Recognition of an Enterobacterales DUF7828 protein by an antibody Fv

The target was a small DUF7828 domain-containing protein from Enterobacterales. The site considered here comprised a short helical segment, parts of the nearby strands and several loops.

Target sequence: MKQKPVKNALIMFGSAYLVNAEEISPIFGKFYCFYCTSPMIYVCANESQKEHFVHDLTALTYQAADICPYLMPD

The starting binder was an antibody Fv: VH: QVQLVQSGAEVKKPGSSVKVSCKASGGTISRYVVSWVRQAPGQGLEWMGGIFLLFDDTNYAQKFQGRVTITADESTSTAYMELSSLRSEDTAVYYCARTDENQRFQYFFAIWGQGTMVTVSS VL: DIQMTQSPSTLSASVGDRVTITCRASQSVSSYLAWYQQKPGKAPKLLIYKASNLQSGVPSRFSGSGSGTEFTLTISSLQPDDFATYYCQQADSLPLTFGGGTKVEIK

Backbone model:
């Protein structure tokens, strides 16, 4: 399963908030995909890419993976 | 401009508790991270814990876990820090600090209270 | 916990000097580092956030750089108002931790 980096994710504490990786601290720790609601991993900036999210591929459901535009078959 | 106004200085005996208030004027506290930081005389800064009331998210430094309670009241725009089982080494200035819009979801504190001196002596 | 080590602990300088203060983290904090200024009897004042962003209202002679484990605060031309103690603070992980401080004194 290949994936595209994602700029925005949800944080969920009773309500859902859409947040940009560049504006949120990784300390919040619990991020979810806006489209499939699967858990996301915060990736810190490096020389080639700014802060972003990637899917936790170990926590995907089959149904969520089928609908998410950021997930691609190998 | 948002100001954080803290309650006045306190003198406490060992074994007692202190509760410091931090009232926001000209703004709110519920949509921002509010933290408590202390500074013993002549010493550096030490983070105690913080609250993000909007998310009902409260975190404590392990050193203070079990002795510190951080709360907030949206209706009065006031945060509270209570430290129990006081010891002489808890003598310090206690600050509340809040993020501003540019750092709202980041633990960088643009707005600080004036500090509250807590002295613990027999 | 991430330990933050500042150097020097004390620095003597004259007005007009270029001042550089360093902060080292015990593990990577990415760019999640702030610099604060504190004067005796006053609360800390945020100068720099996220390693290099100048806080609103802070003079442009202050700048921050670095990432990972090594960070610097630079004052390009020291002014009388800049004699104070400076602290770094990491915001990569809890607990939040501060450096031990750097006191900038008049020479």
């Amino acid at each position: 399963m290949k994936q595209k980096p994602v700029k925005n994710a949800l944080i969920m504490f009773g309500s859902a908030y859409l947040v940009n990786a560049e504006e949120i601290s990784p300390i919040f720790g619990k991020f979810y995909c806006f489209y499939c609601t699967s858990p996301m991993i915060y990736v810190c900036a490096n020389e080639s890419q700014k802060e972003h999210f990637v899917h936790d591929l170990t926590a995907l459901t089959y149904q969520a993976a089928d609908i998410c535009p950021y997930l691609m078959p190998d | 401009q948002v100001q954080l106004v803290q309650s006045g200085a306190e003198v406490k005996k060992p074994g007692s508790s202190v509760k410091v208030s931090c009232k926001a004027s000209g703004g709110t506290i519920s949509r921002y991270v509010v933290s408590w930081v202390r500074q013993a005389p002549g010493q550096g800064l030490e983070w105690m814990g913080g609250i993000f009331l909007l998310f009902d998210d409260t975190n404590y430094a392990q050193k203070f876990q079990g002795r510190v309670t951080i709360t907030a009241d949206e209706s009065t725009s006031t945060a509270y820090m209570e430290l129990s089982s006081l010891r002489s080494e808890d003598t310090a200035v206690y600050y509340c600090a809040r993020t501003d819009e540019n750092q709202r979801f980041q633990y960088f504190f643009a707005i600080w209270g004036q500090g509250t001196m807590v002295t613990v002596s027999s | 916990d991430i330990q933050m080590t500042q150097s020097p602990s004390t620095l003597s300088a004259s007005v007009g000097d270029r001042v550089t203060i360093t902060c080292r983290a015990s593990q990577s904090v990415s760019s999640y580092l702030a610099w604060y200024q504190q004067k005796p009897g006053k609360a800390p004042k945020l100068l720099i956030y996220k390693a290099s962003n100048l806080q609103s209202g802070v003079p442009s002679r202050f700048s921050g750089s670095g990432s990972g484990t090594e960070f610097t605060l630079t004052i390009s031309s020291l002014q009388p108002d800049d004699f104070a103690t400076y602290y770094c603070q990491q915001a990569d992980s809890l607990p939040l931790t501060f450096g031990g401080g750097t006191k900038v004194e008049i020479k």

The structures and effects described here were all computed: a model's assessment of the interface, rather than an experiment, settled each outcome. Numbering runs sequentially along each chain. Binder residues carry the prefix VH or VL, and residues without a prefix belong to the target. Each variant was made from, and compared with, the best design so far, called the baseline.

1. The first variant combined VH Q106->S in CDR-H3 with VL L96->I in CDR-L3, and the predicted effect was negative. One substitution shortened a polar side chain, and the other moved the branch point of an aliphatic one. Neither this variant nor the starting design could be placed reliably on the target, so contacts offered no explanation. The starting design remained the baseline.

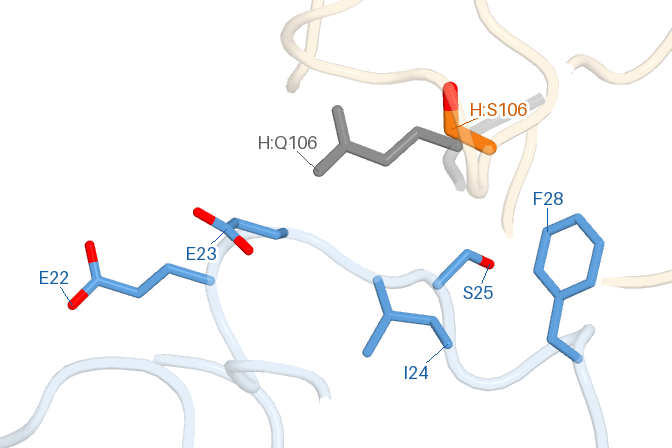
VH Q106->S near target E22, E23, I24, S25 and F28, with the old side chain in gray, the new one in orange and target residues in blue. The close-ups each come from a single predicted structure, whose polar contacts are dashed; the text goes by what most predictions agree on, which may be fewer bonds.

2. VL Y32->W, alone in CDR-L1, had a positive predicted effect. The Fv now took up a defined position, with the tryptophan lying against I24, S25 and P26, where a target loop ran into the helix. The larger indole ring probably covered this stretch better than a phenol could, and proline rings are common partners for aromatic faces. This variant became the baseline.

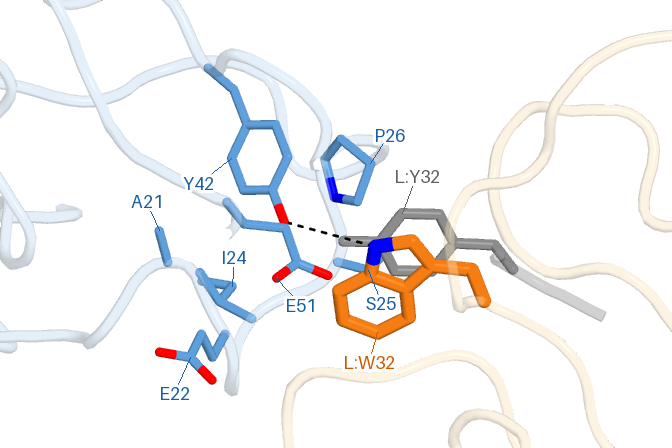
VL Y32->W with the surrounding target residues, including I24, S25, P26 and Y42.

3. For VH R104->K in CDR-H3 together with VL L94->E in CDR-L3, the predicted effect was strongly negative. In the baseline, VH R104 had only grazed Y17, while VL L94 had rested against I27 on the helix. The variant had no reliable placement. Putting a carboxylate beside an isoleucine seemed the harsher change, since lysine preserved the charge of arginine, but the two were not tested separately. Both were discarded.

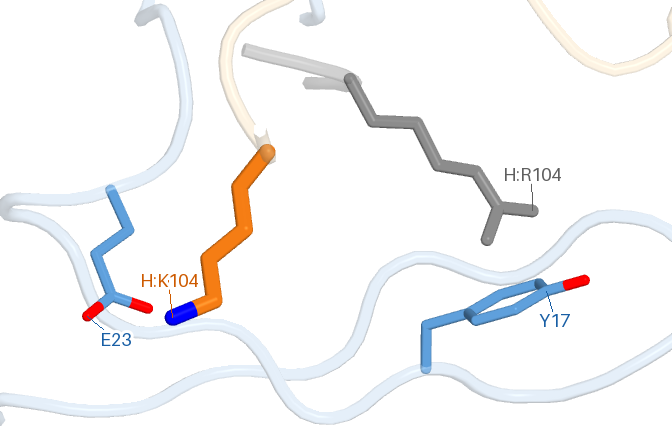
VH R104->K beside target Y17 and E23, with the variant superimposed on the earlier design's pose.

4. Two basic residues became acidic with VH R31->D in CDR-H1 and VL K50->D in CDR-L2, and the result was a large negative predicted effect. VH R31 had made no persistent contact, but VL K50 had formed a salt bridge with E51 and a hydrogen bond to the backbone of E22. Aspartate would be expected to lose that hydrogen bond and repel E51. This plausibly explained why the variant no longer settled on the target, although a contribution from the VH substitution could not be excluded. The baseline stood.

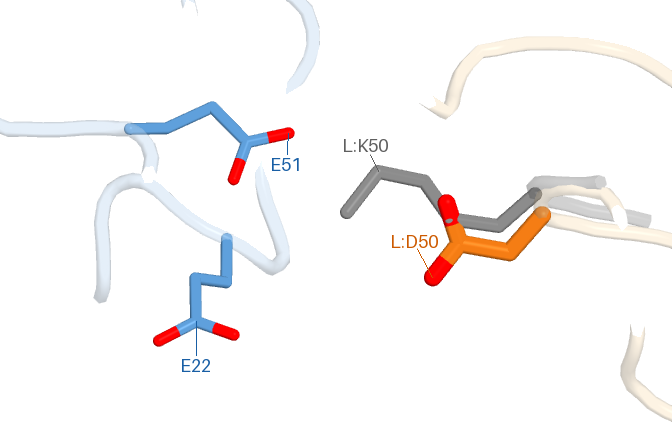
VL K50->D beside target E22 and E51, with the variant superimposed on the earlier design's pose.

5. VH F105->W and VH Y107->G, both in CDR-H3, together gave a positive predicted effect. VH F105 had sat among I11, V19, I24 and F28. The tryptophan kept I11, I24 and F28, reached F13 and Y17 in place of V19, and preserved a main-chain hydrogen bond with S25. VH Y107 had covered S25, I27 and F28, whereas glycine only brushed I27. Elsewhere, VH V33 met F28, VH L54 met G14 and VL S30 formed a hydrogen bond to E51, while VH F55 left I11 and F28 and VH Q106 lost its bond to the E23 backbone. Removing one ring may have made room for a larger one to settle into the hydrophobic patch. The substitutions were carried forward as a pair.

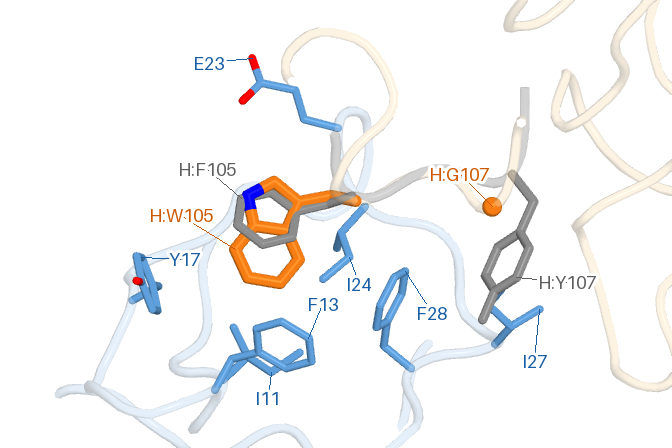
VH F105->W and VH Y107->G among target I11, F13, Y17, I24, I27 and F28.

6. The predicted effect of VH F52->Y in CDR-H2 was neutral. Phenylalanine had lain against F28, whereas tyrosine made only a glancing contact with I27, and VH L54 lost its contact with G14. That these losses cost so little suggested that the ring's packing against F28 was dispensable. The baseline kept its phenylalanine.

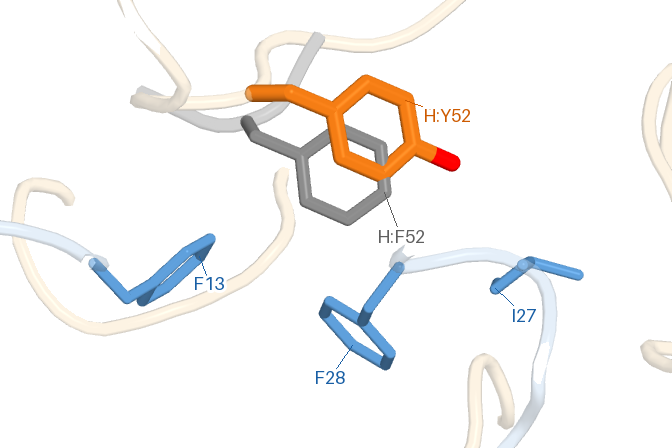
VH F52->Y near target F13, I27 and F28.

7. At the same position, VH F52->E produced a positive predicted effect. The side chain changed partners from F28 to F13, presumably presenting its methylene groups to the ring. This exchange did not by itself explain the gain, although in later baselines the glutamate also formed a hydrogen bond to the backbone of G14. A flexible, polar residue may have suited this loop better than either aromatic one. VH E52 was retained.

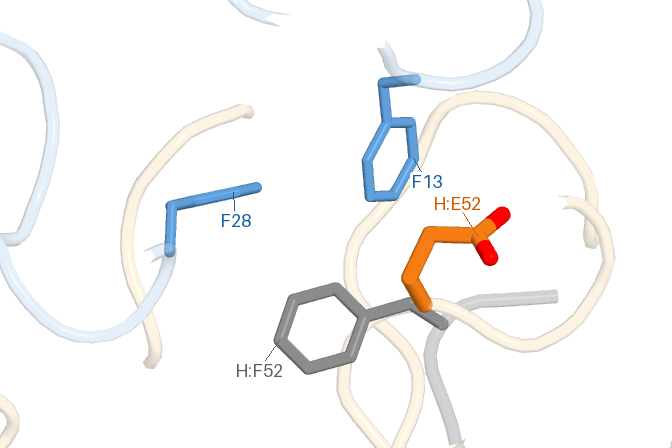
VH F52->E near target F13 and F28.

8. Pairing VH E52->L in CDR-H2 with VL L96->D in CDR-L3 had a strongly negative predicted effect. VH E52 had contacted F13 and VL L96 had contacted I27, but no dependable arrangement emerged for the variant. Because a hydrophobic residue at VH position 52 had earlier been compatible with a defined complex, suspicion fell more on the aspartate, whose charge would be costly to bury against I27. The pair could not establish this, and neither substitution was kept.

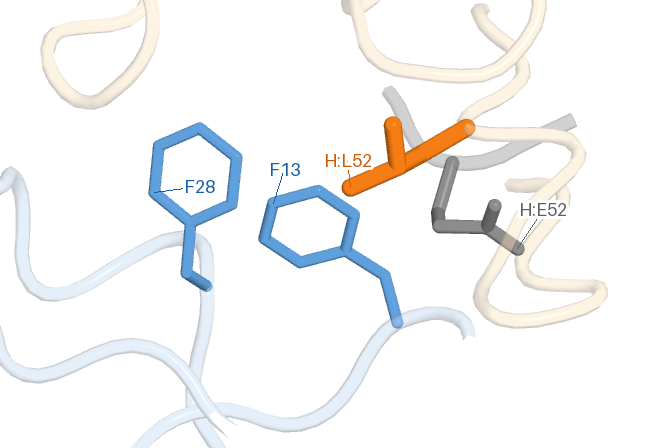
VH E52->L near target F13 and F28.

9. With VH F55->K in CDR-H2 and VL A91->S in CDR-L3, the predicted effect was positive. VH F55 had lain against G14, while the lysine had no lasting contact. VL residue 91 bonded to S25 through its own backbone both before and after. The new contacts arose elsewhere, between VH I51 and F28 and between VL W32 and E23. The benefit may therefore have come from a small adjustment of the loops, with neither side chain offering a direct explanation. Both substitutions entered the baseline.

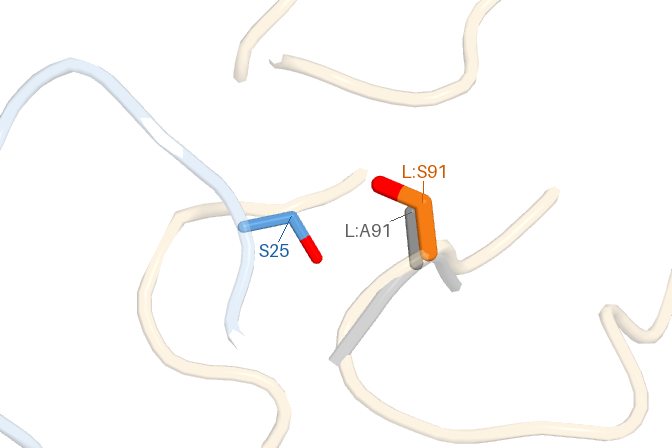
VL A91->S beside target S25.

10. Leucine was introduced twice, as VH R31->L in CDR-H1 and VH W105->L in CDR-H3, with a negative predicted effect. VH residue 31 skimmed F13 and Y17 in either form. VH W105 by now spanned I11, F13, Y17, V19, I24 and F28; leucine kept most of these and the main-chain bond with S25, but fell short of Y17 and V19. The hydrogen bonds from VH E52 to G14 and from VL S30 to E51 disappeared, as did the contact of VL W32 with E23. A bond from VH Q106 to the E23 backbone and the salt bridge from VL K50 to E51 returned. Poorer filling of the hydrophobic patch was the likeliest cause, and the baseline was unchanged.

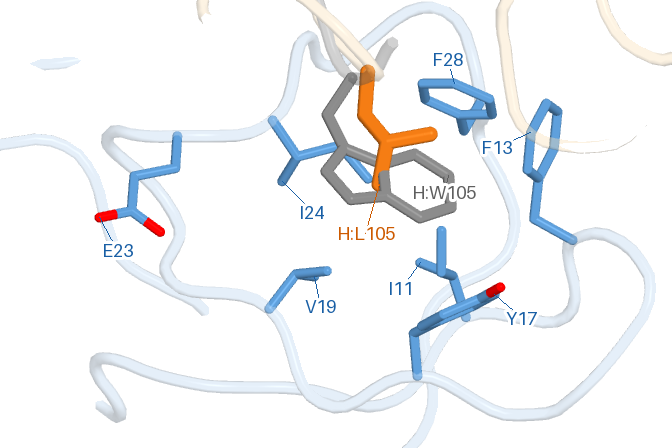
VH W105->L among target I11, F13, Y17, V19, I24 and F28.

11. The single substitution VH W105->D had a large negative predicted effect. Aspartate retained the main-chain bond with S25, touched Y17 and I24, and added a hydrogen bond to Y17, but it lost I11, F13, V19 and F28. This variant isolated the position, and it suggested that the value of tryptophan lay in broad nonpolar coverage, which a new polar bond could not replace. VH W105 stayed.

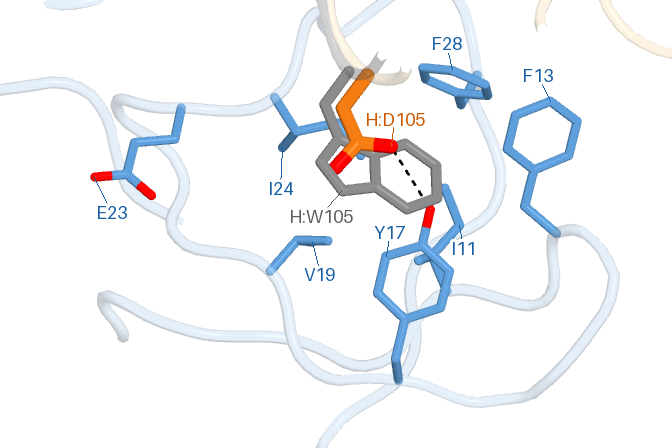
VH W105->D among target I11, F13, Y17, V19, I24 and F28.

12. VH L54->M in CDR-H2 accompanied VL L94->D in CDR-L3, and the predicted effect was negative. VH L54 had no stable partner at this stage, and methionine just reached F28 and K30. The aspartate remained against I27, and VL D92 gained a main-chain bond with that residue. However, VH I51 left F28, and the bonds from VH E52 to G14 and from VL S30 to E51 were lost. As in variant 3, an acid at VL position 94 appeared a poor match for I27, although both cases involved a second substitution. The variant was set aside.

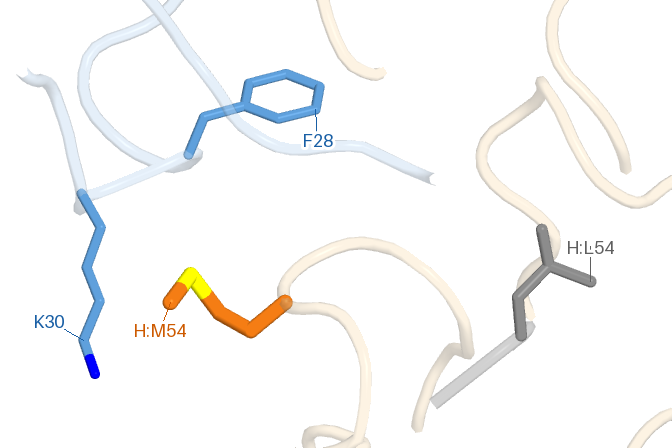
VH L54->M near target F28 and K30, with the old binder superimposed on the new pose.

13. Two serines were enlarged by VL S30->Q in CDR-L1 and VL S91->R in CDR-L3, giving a strongly negative predicted effect. VL S30 had formed a hydrogen bond to E51, and the backbone of VL S91 had bonded to S25. The variant could not be positioned with confidence. With its main chain so close to the target, VL position 91 may have had room for alanine or serine but not arginine, though the glutamine could also have contributed. Both serines were kept.

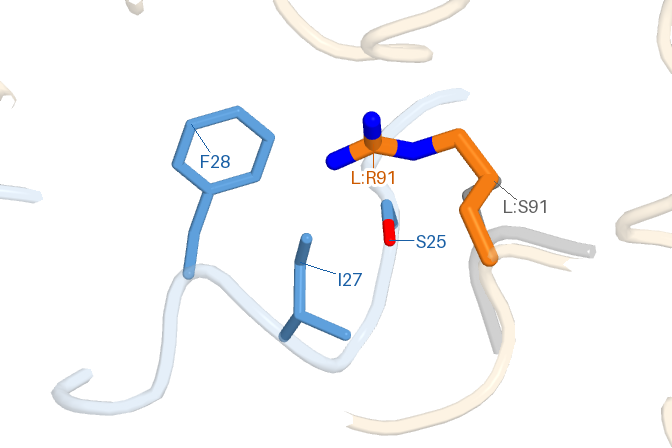
VL S91->R near target S25, I27 and F28.

14. For VH Q106->T in CDR-H3 combined with VL D92->L in CDR-L3, the predicted effect was positive. Glutamine had made marginal contacts with E23, S25 and F28, and threonine stayed similarly loose beside E23 and S25. VL D92 had only skirted S25, P26, I27 and C44, whereas leucine settled against P26. Nearby, VL S30 exchanged its bond to E51 for contact with C44, VL K50 regained its salt bridge with E51, and VL W32 left E23 and formed a hydrogen bond to Y42. A nonpolar partner for proline was a reasonable explanation, although the share due to threonine was unknown. The pair was adopted.

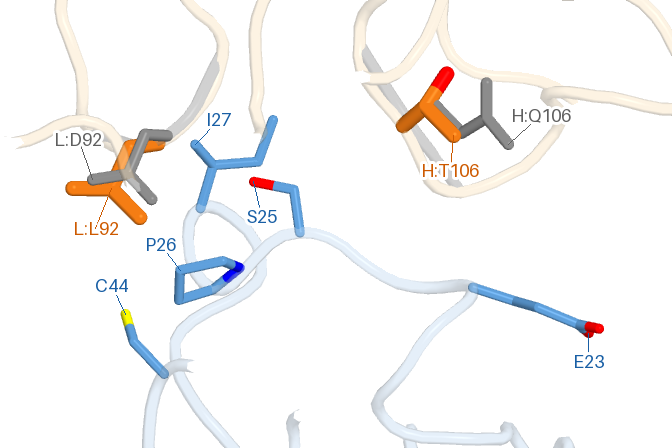
VL D92->L and VH Q106->T with target E23, S25, P26, I27 and C44.

15. VH D57->E in CDR-H2 and VH T99->E in CDR-H3 together had a negative predicted effect. VH residue 57 had no sustained contact in either form, and neither had VH T99, but VH E99 came to the edge of F28. VH L54 gained contacts with F13 and G14, and VL W32 gained E23 while losing P26. The hydrogen bonds from VH E52 to G14 and from VH R104 to Y17 were also lost. A new charge near the hydrophobic helix may have shifted the Fv unfavorably. Neither substitution was retained.

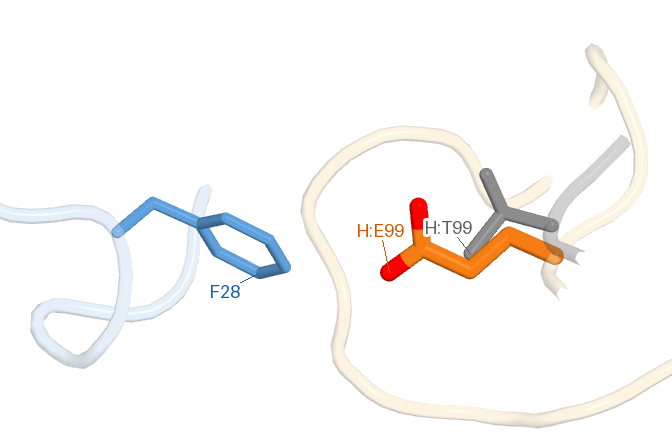
VH T99->E beside target F28.

The best design overall was variant 14. It carried VH F52->E, VH F55->K, VH F105->W, VH Q106->T and VH Y107->G, together with VL Y32->W, VL A91->S and VL D92->L. Relative to the start, their combined predicted effect was strongly positive, and the interface was modelled with confidence.

Its sequence was: VH: QVQLVQSGAEVKKPGSSVKVSCKASGGTISRYVVSWVRQAPGQGLEWMGGIELLKDDTNYAQKFQGRVTITADESTSTAYMELSSLRSEDTAVYYCARTDENQRWTGFFAIWGQGTMVTVSS VL: DIQMTQSPSTLSASVGDRVTITCRASQSVSSWLAWYQQKPGKAPKLLIYKASNLQSGVPSRFSGSGSGTEFTLTISSLQPDDFATYYCQQSLSLPLTFGGGTKVEIK

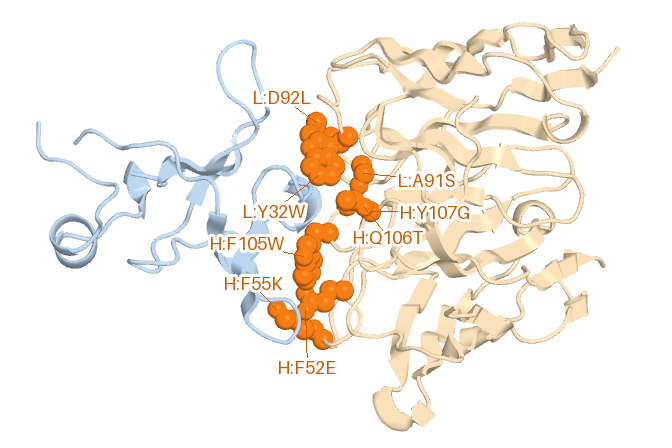
The whole final complex, with the target in pale blue, the binder in pale orange and the side chains that differ from the start as orange spheres.

For this target, the predictions favored a binder built around two large aromatic side chains. Tryptophan at VH 105 covered the patch formed by I11, F13, Y17, V19, I24 and F28, and tryptophan at VL 32 lay along I24 to P26 while bonding to Y42. Aliphatic residues suited the helix, with VL L92 against P26, VL L94 and VL L96 against I27, and VH V33 against F28. Between these groups, S25 was held by the backbones of VH 105 and VL 91, and the favored designs had small residues at VL 91 and VH 107.

Around this center, the predictions favored polar side chains with specific partners: lysine at VL 50 for E51 and the E22 backbone, glutamate at VH 52 for the loop at F13 and G14, and arginine at VH 104 for Y17. The clearest thing to avoid was a small, charged residue at VH 105. On the less certain evidence of paired substitutions, the predictions also disfavored leucine there, acids facing I27 or F28, charge reversal at VL 50 and a bulky side chain at VL 91.